The target is ferredoxin, a small bacterial electron-transfer protein, and the binder is an antibody Fv made of a VH and a VL domain. The site poses a mixed problem. The target is rich in Asp and Glu, so much of its surface carries negative charge, yet Met, Leu, Pro and Cys side chains lie among the acids, and stretches of exposed backbone offer further hydrogen bonds. A binder must answer charge, grease and backbone together. These structures and binding outcomes are all computational estimates; nothing here has been measured.

Target, ferredoxin: MANKAEKWADNAPGKFYIDMNCDNCGLCITEAPDNIREGEDHSYIFKQPANDAELQAMRNAMDSCPTESIGDDGE
Starting binder, VH and VL: VH: EVQLVQSGGGLVKPGGSLRLSCAASGITLSRNSMSWVRQAPGKGLEWVSVIKYTGSTYYADSVKGRFTISRDNSKNTLYLQMNSLRAEDTAVYYCARLGPGSRRKESNGYWGQGTLVTVSS VL: DIQMTQSPSSLSASVGDRVTITCRASQSVLYFLNWYQQKPGKAPKLLIYAADNLQSGVPSRFSGSGSETEFTLTISSLHPDDFATYYCQQGLPKYPITFGQGTKVEIK

This is the structural model for those sequences.
Amino acid sequence: MANKAEKWADNAPGKFYIDMNCDNCGLCITEAPDNIREGEDHSYIFKQPANDAELQAMRNAMDSCPTESIGDDGE
Amino acid sequence: EVQLVQSGGGLVKPGGSLRLSCAASGITLSRNSMSWVRQAPGKGLEWVSVIKYTGSTYYADSVKGRFTISRDNSKNTLYLQMNSLRAEDTAVYYCARLGPGSRRKESNGYWGQGTLVTVSS
Amino acid sequence: DIQMTQSPSSLSASVGDRVTITCRASQSVLYFLNWYQQKPGKAPKLLIYAADNLQSGVPSRFSGSGSETEFTLTISSLHPDDFATYYCQQGLPKYPITFGQGTKVEIK
Repeated sequence: MANKAEKWADNAPGKFYIDMNCDNCGLCITEAPDNIREGEDHSYIFKQPANDAELQAMRNAMDSCPTESIGDDGE
Repeated sequence: EVQLVQSGGGLVKPGGSLRLSCAASGITLSRNSMSWVRQAPGKGLEWVSVIKYTGSTYYADSVKGRFTISRDNSKNTLYLQMNSLRAEDTAVYYCARLGPGSRRKESNGYWGQGTLVTVSS
Repeated sequence: DIQMTQSPSSLSASVGDRVTITCRASQSVLYFLNWYQQKPGKAPKLLIYAADNLQSGVPSRFSGSGSETEFTLTISSLHPDDFATYYCQQGLPKYPITFGQGTKVEIK
């Protein structure tokens, strides 16, 4: 499970975040391309989900993350 | 130190039920995806089920509708309820954390000691 | 489903030999591939995670390589303690999770 104490600072503020376990593998970007972007050495959330489709994509990204680096307890 | 201590196996007739238990220490089950993996005598490893840290559950086709994975967070214990047991379910059952480790942080590879389930007339 | 195929199914080797075991996935698993060692009557033990990362406490004679669909476990110089069965496992959260059928390494 992701740890909000270890979340990357470049995540947009909000419920969802990516923590320091992220391997930058790109699978989450494939699932939630409207919310997650590739950074230098990790992925980050550039926009919190704005509708039900983006929320579902973010839930799918959480479920598909091989390093379990996406959390939803960010606020 | 992570420990996974299993119990609940035994001999049961076809059509019967058993519940397997896996008590964890050194790891919080509500924060980790946990699997059951079985091994029939002289055979390889077969994944059975997972309960993900998100609460989602998944099952192998061979056990869907018959087996239920669950956890009790207050007891930090993983369960596998096995109903409608068949001879082909005879195996050693392991609870395990299977997820790949991050290349930045090692965090996987924990297995219980195994519990034998024998389904025989 | 992702099928994992190991080769060989078994091999005989002498202490000191270099041993190579391969694992092929039916579709890409990126670098998310684990290797386990199992001795009779015991639970599997993780050796390698994420294709080429050595688990803490595992001797450096074990190494992993590969990506996507083709992976290799190498034992650079076989020790008596290394006679066991080895399994690869796809580490993606794609269900069902699958293992290779195993490779038994036996003393010659």

Residues are numbered sequentially along each chain. In the starting model, VH Lys52, Thr54, Ser56 and Tyr58 gather around target Asp63, while VH Tyr53 covers target Met1 and Glu68. The third VH loop runs along target Asn21, Asp23 and Thr67. VL Leu30, Phe32 and Pro93 cover target Leu27, Cys25, Ser64 and Pro66. Each round below tests one or more replacements against the current lead, which at first is this starting design.

## Round 1: VH 53, VH 104 and VL 30

The replacements are VH Tyr53 to Leu, VH Arg104 to Glu and VL Leu30 to Ile. The modelled interface deteriorates, and the starting design remains the current lead. Before the change, VH Tyr53 packs on target Met1 and Glu68 and its side chain bonds to the backbone of Met62 and Ile70. VH Arg104 bonds to the backbone of target Cys22 and Asp41, and VL Leu30 packs on target Leu27. The new side chains are not placed reliably, so their contacts cannot be read. Glu104 probably suits an acidic surface poorly, but the three effects cannot be separated.

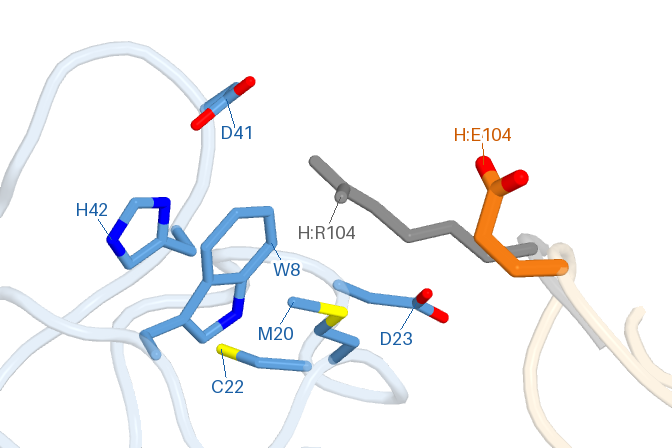
VH Arg104 to Glu, shown with target Met20, Cys22, Asp23 and Asp41; the old side chain is gray, the new one orange and the target's residues blue. The close-ups each come from a single predicted structure, whose polar contacts are dashed; the discussion ignores those that don't recur across predictions.

## Round 2: VL 31

VL Tyr31 becomes Phe, a change that removes only a hydroxyl. It is predicted to be neutral, and the current lead stays. Tyr31 makes only slight contact with target Asp23 and Cys25; Phe31 packs on Asp23, and neighbouring VL Phe32 gains packing on target Thr67. The hydroxyl was probably contributing little.

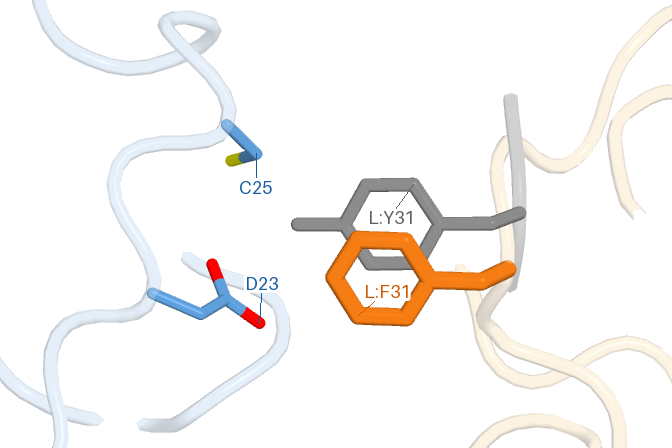
VL Tyr31 to Phe beside target Asp23 and Cys25.

## Round 3: VH 100 and VH 104

Here VH Pro100 is replaced by Gly and VH Arg104 by Thr. The predicted effect on affinity is negligible, so the pair is not carried forward. Pro100 only grazes target Pro66, whereas Gly100 forms a backbone-to-backbone hydrogen bond with it. Thr104 gives up Arg104's bonds to the backbone of target Cys22 and Asp41, keeping slight contact with Met20, Asn21 and Asp23. VH Ser102 also loses its hydrogen bond to Asp23. Gains and losses may roughly cancel.

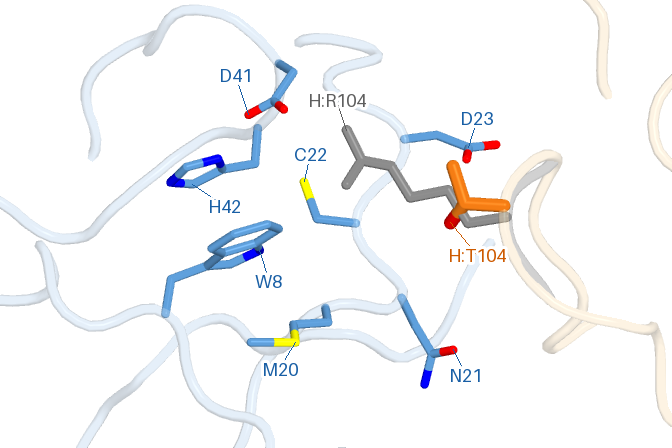
VH Arg104 to Thr, with target Met20, Asn21, Cys22, Asp23 and Asp41.

## Round 4: VL 31

VL Tyr31 is tried again, this time as His. The replacement is expected to enhance affinity, and it becomes part of the current lead. Tyr31's slight contact with target Asp23 and Cys25 gives way to a hydrogen bond to Asp23 plus packing against it. VL Phe32 again gains packing on target Thr67. Since Phe31 brought the same packing without a clear benefit, the polar contact with Asp23 is the likelier source of the predicted gain.

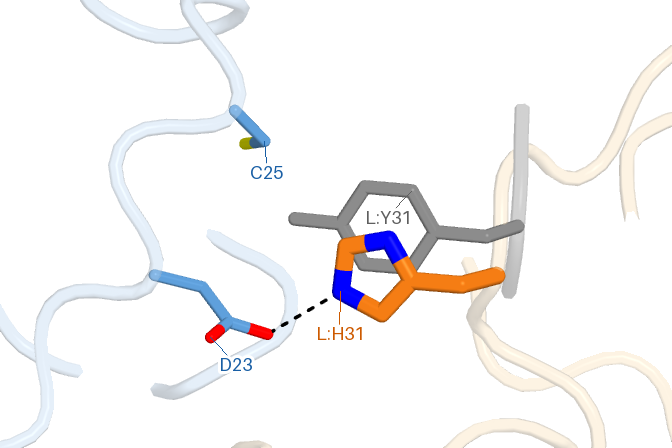
VL Tyr31 to His beside target Asp23 and Cys25.

## Round 5: VH 56

VH Ser56, a small polar residue, becomes Phe. The modelled interface is essentially unchanged, and the current lead stands. Ser56 hydrogen-bonds to target Asp63; Phe56 packs on it instead. VH Lys52 now forms a salt bridge with Asp63 but no longer packs on it, and VH Thr54 loses both its hydrogen bond and its packing there. The new charge pairing may offset the lost polar contacts.

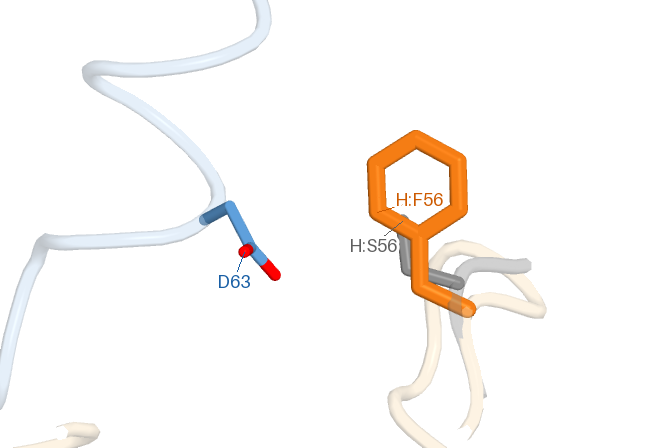
VH Ser56 to Phe next to target Asp63.

## Round 6: VH 52 and VH 54

Two neighbours change together: VH Lys52 to Tyr and VH Thr54 to Asn. The pair is predicted to be strongly deleterious, and the current lead is kept. Lys52 packs on target Asp63 and its side chain bonds to that residue's backbone, while Thr54 packs on Met62 and Asp63 and hydrogen-bonds to Asp63. Neither new side chain can be located with confidence. Losing Lys52's positive charge beside an acid is a plausible part of the penalty, though the pair hides each residue's share.

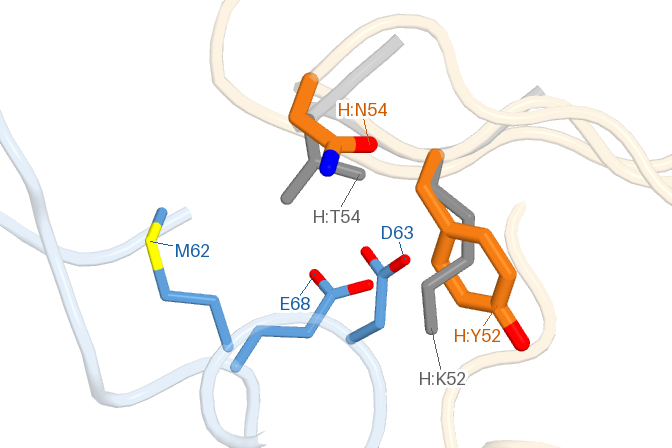
VH Lys52 to Tyr and Thr54 to Asn, with target Met62, Asp63 and Glu68 and the variant laid onto the earlier design's pose.

## Round 7: VH 53, VL 30 and VL 32

The replacements are VH Tyr53 to Ala, VL Leu30 to Gln and VL Phe32 to Trp. Affinity is expected to be greatly reduced, and the current lead remains. The binder also sits differently on the target. Tyr53 had packed on target Met1, Met62 and Glu68 and bonded to the backbone of Ile70; Ala53 now lies by Gly26 and Leu27, with a backbone-to-backbone hydrogen bond to Cys25. Gln30 no longer holds target Leu27. Trp32 packs on Asn21, whereas Phe32 had covered Asp23, Cys25, Pro66 and Thr67. The loss of nonpolar contact at several points may explain the shift, but no single replacement can be blamed.

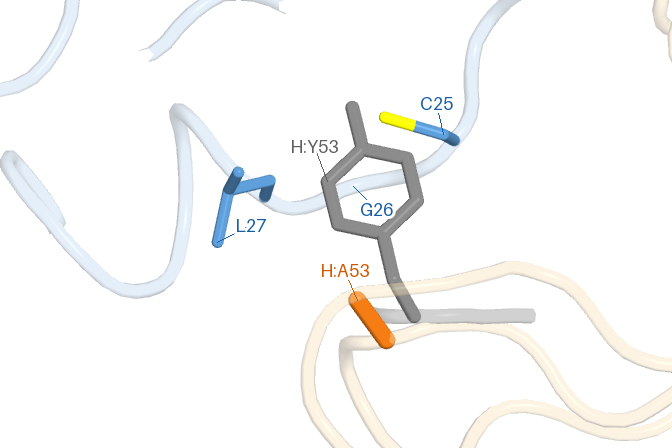
VH Tyr53 to Ala near target Cys25, Gly26 and Leu27, with the old binder laid onto the new pose.

## Round 8: VH 53

VH Tyr53 is now replaced by Arg, alone. The predicted effect is negative, and Tyr53 stays in the current lead. Arg53 still packs on target Glu68 and bonds to the backbone of Ile70, but it leaves Met1 and Met62 uncovered. Elsewhere, VH Arg103 gains a salt bridge with target Asp23, and VH Tyr58 loses its hydrogen bond to Asp63. In this setting, the lost contact with the two methionines probably outweighs the added charge.

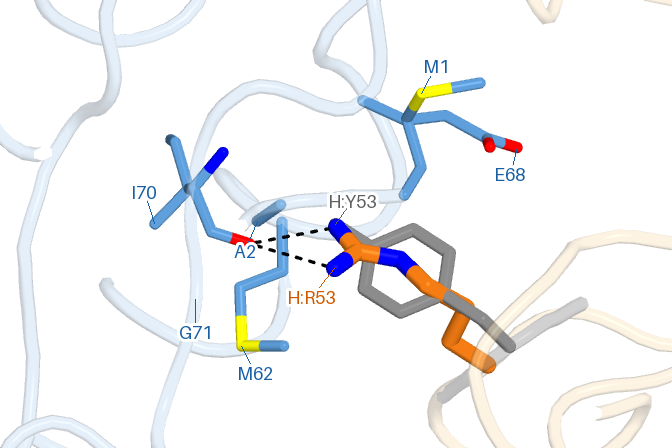
VH Tyr53 to Arg, with target Met1, Met62, Glu68 and Ile70.

## Round 9: VH 58, VH 102 and VL 92

This round combines VH Tyr58 to His, VH Ser102 to Gln and VL Leu92 to Phe. Together they are predicted to be deleterious, and none is retained. Tyr58's hydrogen bond to target Asp63 shrinks to slight contact with His58. Gln102 packs on Asn21 and Thr67 and bonds to the backbone of Thr67, where Ser102 had bonded to that of Asn21. Phe92 packs on Leu27, which Leu92 had only grazed. There are gains as well: VH Pro100 reaches target Pro66 and VL Pro93 reaches Leu27. Against them, Pro100 loses Thr67, VH Thr54 loses its packing on Asp63, and VH Arg103 loses its backbone bond to Asp23. Weaker polar contact with the two acids may be the cost.

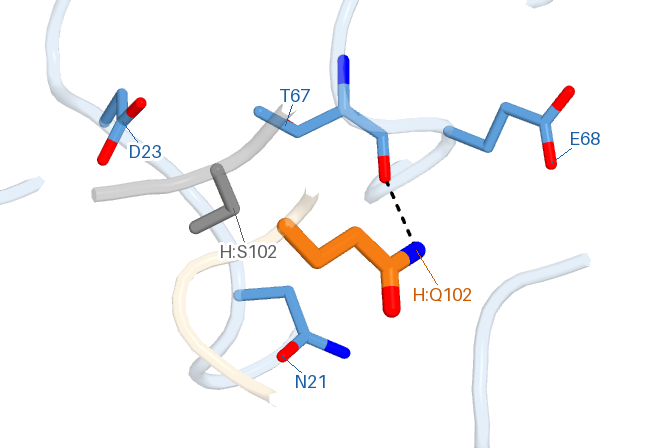
VH Ser102 to Gln, with target Asn21, Asp23, Thr67 and Glu68.

## Round 10: VH 100 and VH 105

VH Pro100 becomes Val and VH Lys105 becomes Arg. The modelled interface improves, and both replacements enter the current lead. Pro100 packs on target Thr67; Val100 packs on Thr67 and Glu68. Lys105 packs only on Asn21, while Arg105 also packs on Glu68 and bonds to the backbone of Thr67 and Glu68. VH Ser102 now bonds to Asn21 itself rather than its backbone, and VH Arg103 loses its contacts with Asp23. Arg105 keeps the positive charge and adds hydrogen bonds beside an acid, a likely advantage, though Val100 may share in it.

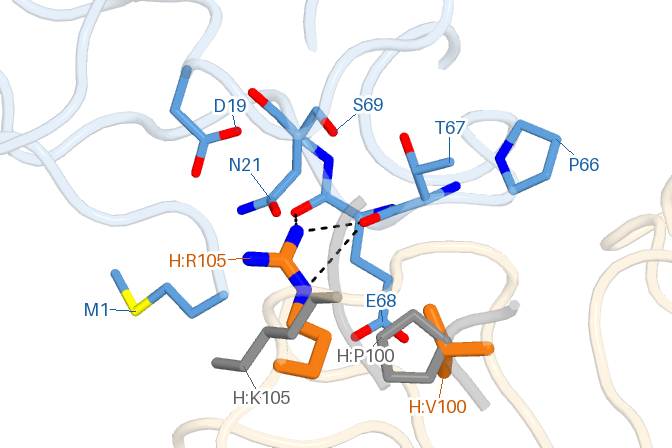
VH Pro100 to Val and Lys105 to Arg, with target Asn21, Pro66, Thr67 and Glu68 and the old binder laid onto the new pose.

## Round 11: VH 56, VH 105 and VL 95

The set is VH Ser56 to Asp, VH Arg105 to Tyr and VL Tyr95 to His. The modelled interface deteriorates severely, and the current lead is unchanged. Ser56 had hydrogen-bonded to target Asp63, and Arg105 had held Asn21, Thr67 and Glu68; VL Tyr95 had no lasting contact with the target. The replacements have no dependable placement. Asp56 would bring negative charge towards Asp63, and Tyr105 removes a positive charge near Glu68, so unfavourable electrostatics are a reasonable suspicion.

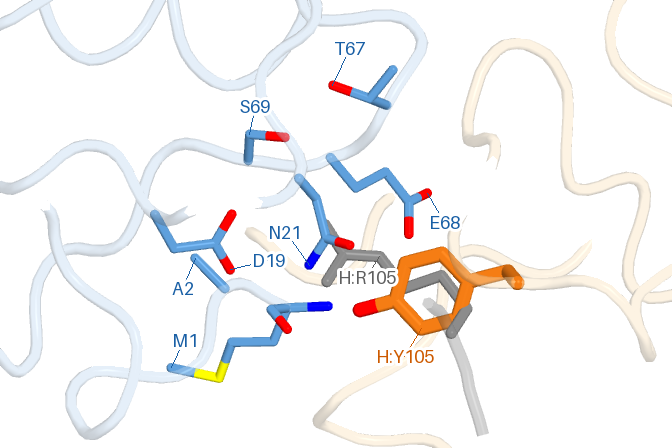
VH Arg105 to Tyr, with target Met1, Asn21, Thr67 and Glu68 and the variant laid onto the earlier design's pose.

## Round 12: VH 31

VH Arg31 is replaced by Pro. On its own this is expected to reduce affinity, and the current lead keeps Arg31. Both residues pack on target Met1, but Pro31 lacks the backbone-to-backbone hydrogen bond that Arg31 makes there. VH Tyr53 gains a bond to the backbone of Met62, while VH Arg105 loses its packing on Glu68. The missing bond to Met1 is a plausible cost.

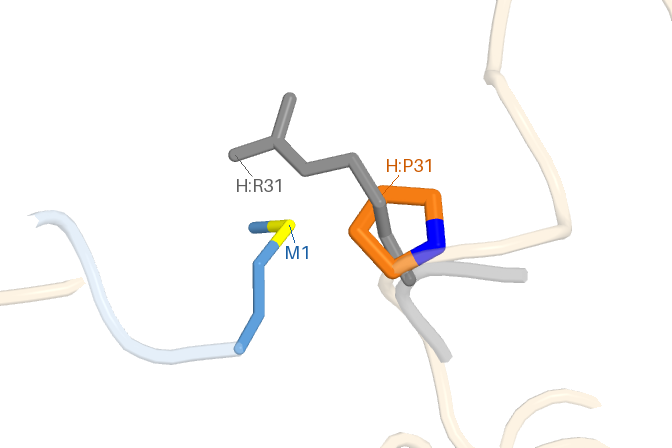
VH Arg31 to Pro against target Met1.

## Round 13: VH 53 and VH 101

VH Tyr53 to Arg returns, now joined by VH Gly101 to Asp. The pair is predicted to be highly deleterious, and the current lead holds. Arg53 keeps the bond to the backbone of target Ile70 but loses Tyr53's packing on Met1 and Glu68. Gly101 had a backbone-to-backbone hydrogen bond with Pro66; Asp101 packs on Thr67 and sits close to Asp23, an acid facing an acid. VH Arg31 also loses its bond to Met1, and VH Ser102 its contacts with Asn21. Charge repulsion at Asp101 probably contributes, but the share due to Arg53 is unknown.

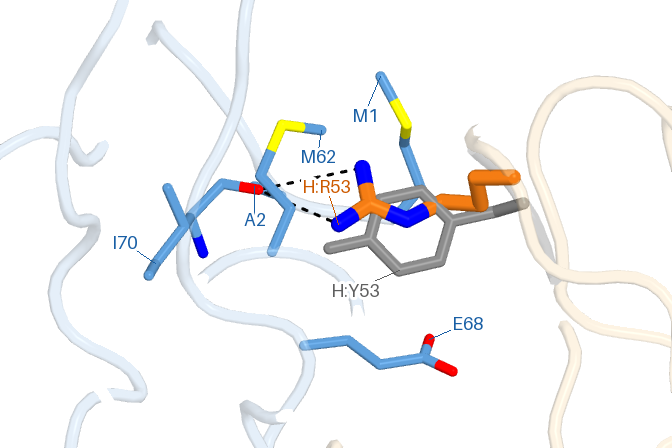
VH Tyr53 to Arg, with target Met1, Met62, Glu68 and Ile70.

## Round 14: VH 54, VH 105 and VL 30

The replacements are VH Thr54 to Tyr, VH Arg105 to Thr and VL Leu30 to Ile. The predicted effect is negative, leaving the current lead as it was. Tyr54 keeps Thr54's packing on target Met62 and its hydrogen bond to Asp63, and adds packing on Asp63. Yet VH Lys52 loses its contacts with Asp63, and VH Ser56 its hydrogen bond there. Thr105 only skims Asn21, giving up Arg105's hold on Thr67 and Glu68. Ile30 packs on Leu27 just as Leu30 did. The loss of Arg105's charge and reach is one likely cause among several.

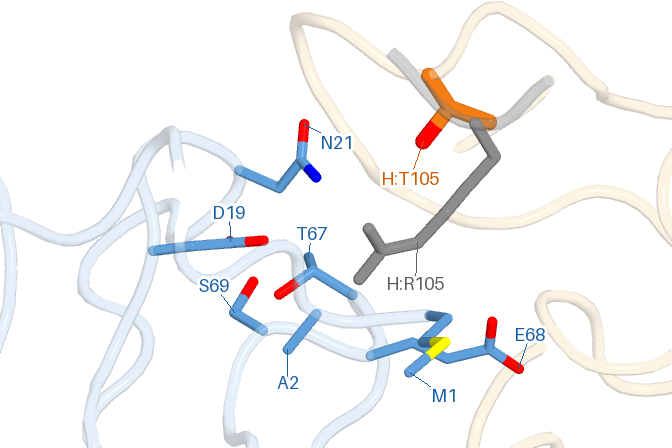
VH Arg105 to Thr, with target Met1, Asn21, Thr67 and Glu68.

## Round 15: VH 102, VH 104 and VL 32

VH Ser102 becomes Asn, VH Arg104 becomes Tyr and VL Phe32 becomes His. The modelled interface deteriorates, and all three are set aside. Asn102 still packs on target Asn21 and Thr67, but bonds to the backbone of Thr67 instead of to Asn21. Tyr104 keeps only slight contact with Asn21, where Arg104 had packed on Met20 and Asn21. His32 hydrogen-bonds to Asp23 and packs on Pro66, but no longer covers Cys25 or Thr67. VH Arg105 also loses its packing on Glu68. Giving up the nonpolar ring of Phe32 may be part of the cost.

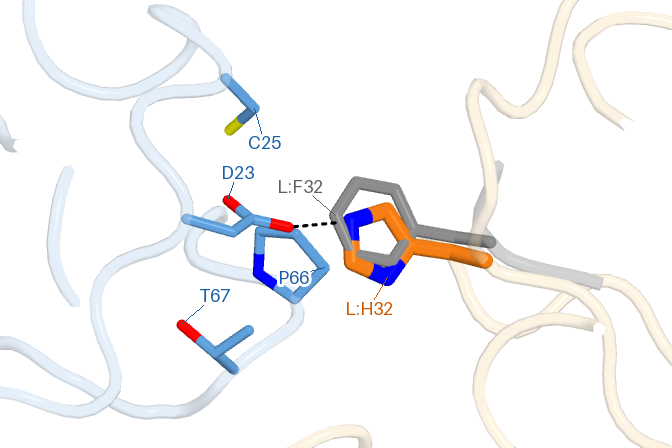
VL Phe32 to His, with target Asp23, Cys25, Pro66 and Thr67.

## Round 16: VH 31, VH 53 and VL 95

Two familiar replacements, VH Arg31 to Pro and VH Tyr53 to Arg, are combined with VL Tyr95 to Pro. The combination is predicted to be beneficial, and all three enter the current lead. Pro31 keeps packing on target Met1 without the backbone bond. Arg53 now packs on Met62 and forms salt bridges with Asp72 and Asp73, in place of Tyr53's contacts with Met1, Glu68 and the backbone of Ile70. VH Thr54 gains packing on target Arg59, while VH Arg105 loses its packing on Glu68. Neither Tyr95 nor Pro95 holds the target. The new charge pairs are the likeliest gain; why Arg53 reaches them only in this combination is not explained by the contacts.

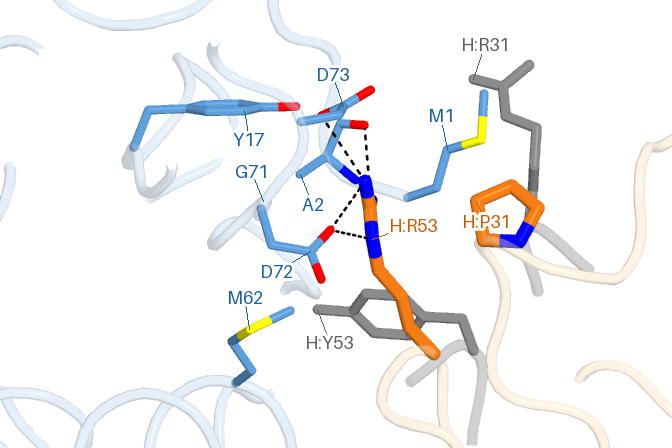
VH Arg31 to Pro and Tyr53 to Arg, with target Met1, Met62, Asp72 and Asp73.

## Round 17: VH 104

VH Arg104 is replaced by Leu, exchanging a charged side chain for a nonpolar one. This is predicted to be deleterious, and Arg104 stays. Arg104 packs on target Asn21; Leu104 has only slight contact with Met20, and VL Leu30 loses its packing on target Leu27. A nonpolar side chain is probably a poor match for polar Asn21.

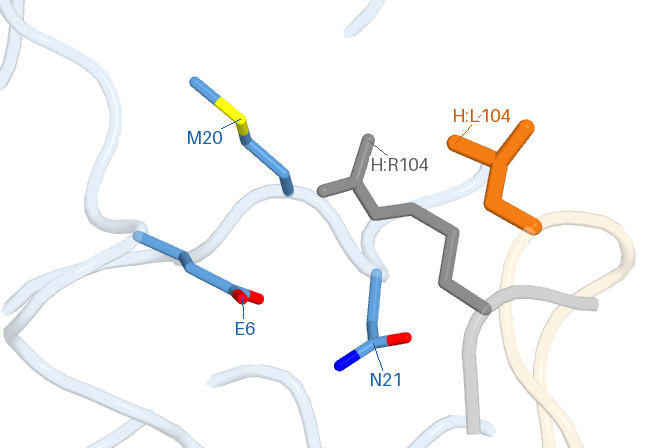
VH Arg104 to Leu, with target Glu6, Met20 and Asn21.

## The final design and what the site wants

The best design overall is the lead that emerged from round 16. Its modelled interface is predicted to be far better than that of the starting design. It carries VH Pro31, Arg53, Val100 and Arg105, with VL His31 and Pro95.

Final binder, VH and VL: VH: EVQLVQSGGGLVKPGGSLRLSCAASGITLSPNSMSWVRQAPGKGLEWVSVIKRTGSTYYADSVKGRFTISRDNSKNTLYLQMNSLRAEDTAVYYCARLGVGSRRRESNGYWGQGTLVTVSS VL: DIQMTQSPSSLSASVGDRVTITCRASQSVLHFLNWYQQKPGKAPKLLIYAADNLQSGVPSRFSGSGSETEFTLTISSLHPDDFATYYCQQGLPKPPITFGQGTKVEIK

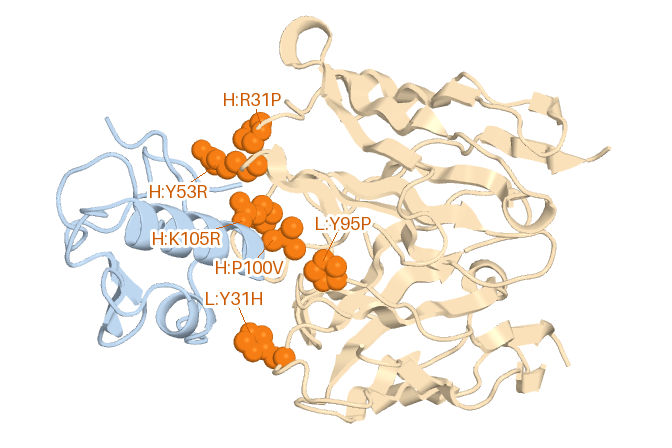
The whole final complex, with the target pale blue, the binder pale orange and the side chains that differ from the start shown as orange spheres.

The predictions favor a binder that meets this target's acids with positive or hydrogen-bonding side chains and keeps nonpolar ones for the greasy patches between them. Around target Asp63, VH Lys52, Thr54, Ser56 and Tyr58 form a polar cluster. Changes at 52, 54 and 58 appear only in groups that fare worse, so their individual weights are unknown; position 56 seems to tolerate Phe.

At VH 105, Arg is favored for its contacts with target Thr67 and Glu68, and the groups that replace it with Tyr or Thr do worse. VH 53 depends on its surroundings: Arg looks useful when it reaches target Asp72 and Asp73, but not when it merely gives up Tyr's packing. VH 104 is better kept as Arg than changed to Leu, though Thr was neutral alongside Gly100 in an earlier background.

On the VL side, His31 suits target Asp23 better than Tyr or Phe. Phe32 offers a nonpolar ring to Cys25 and Pro66, and both groups that replace it fare worse. Leu30 covers target Leu27, a contact that Ile can also make.

The chief thing to avoid is added negative charge: every group that brings Asp or Glu into the binder is predicted to do worse, though none tests that charge alone. The other lesson is to judge replacements in context, since VH Pro31 and Arg53 each look unfavourable alone yet belong to the best predicted combination.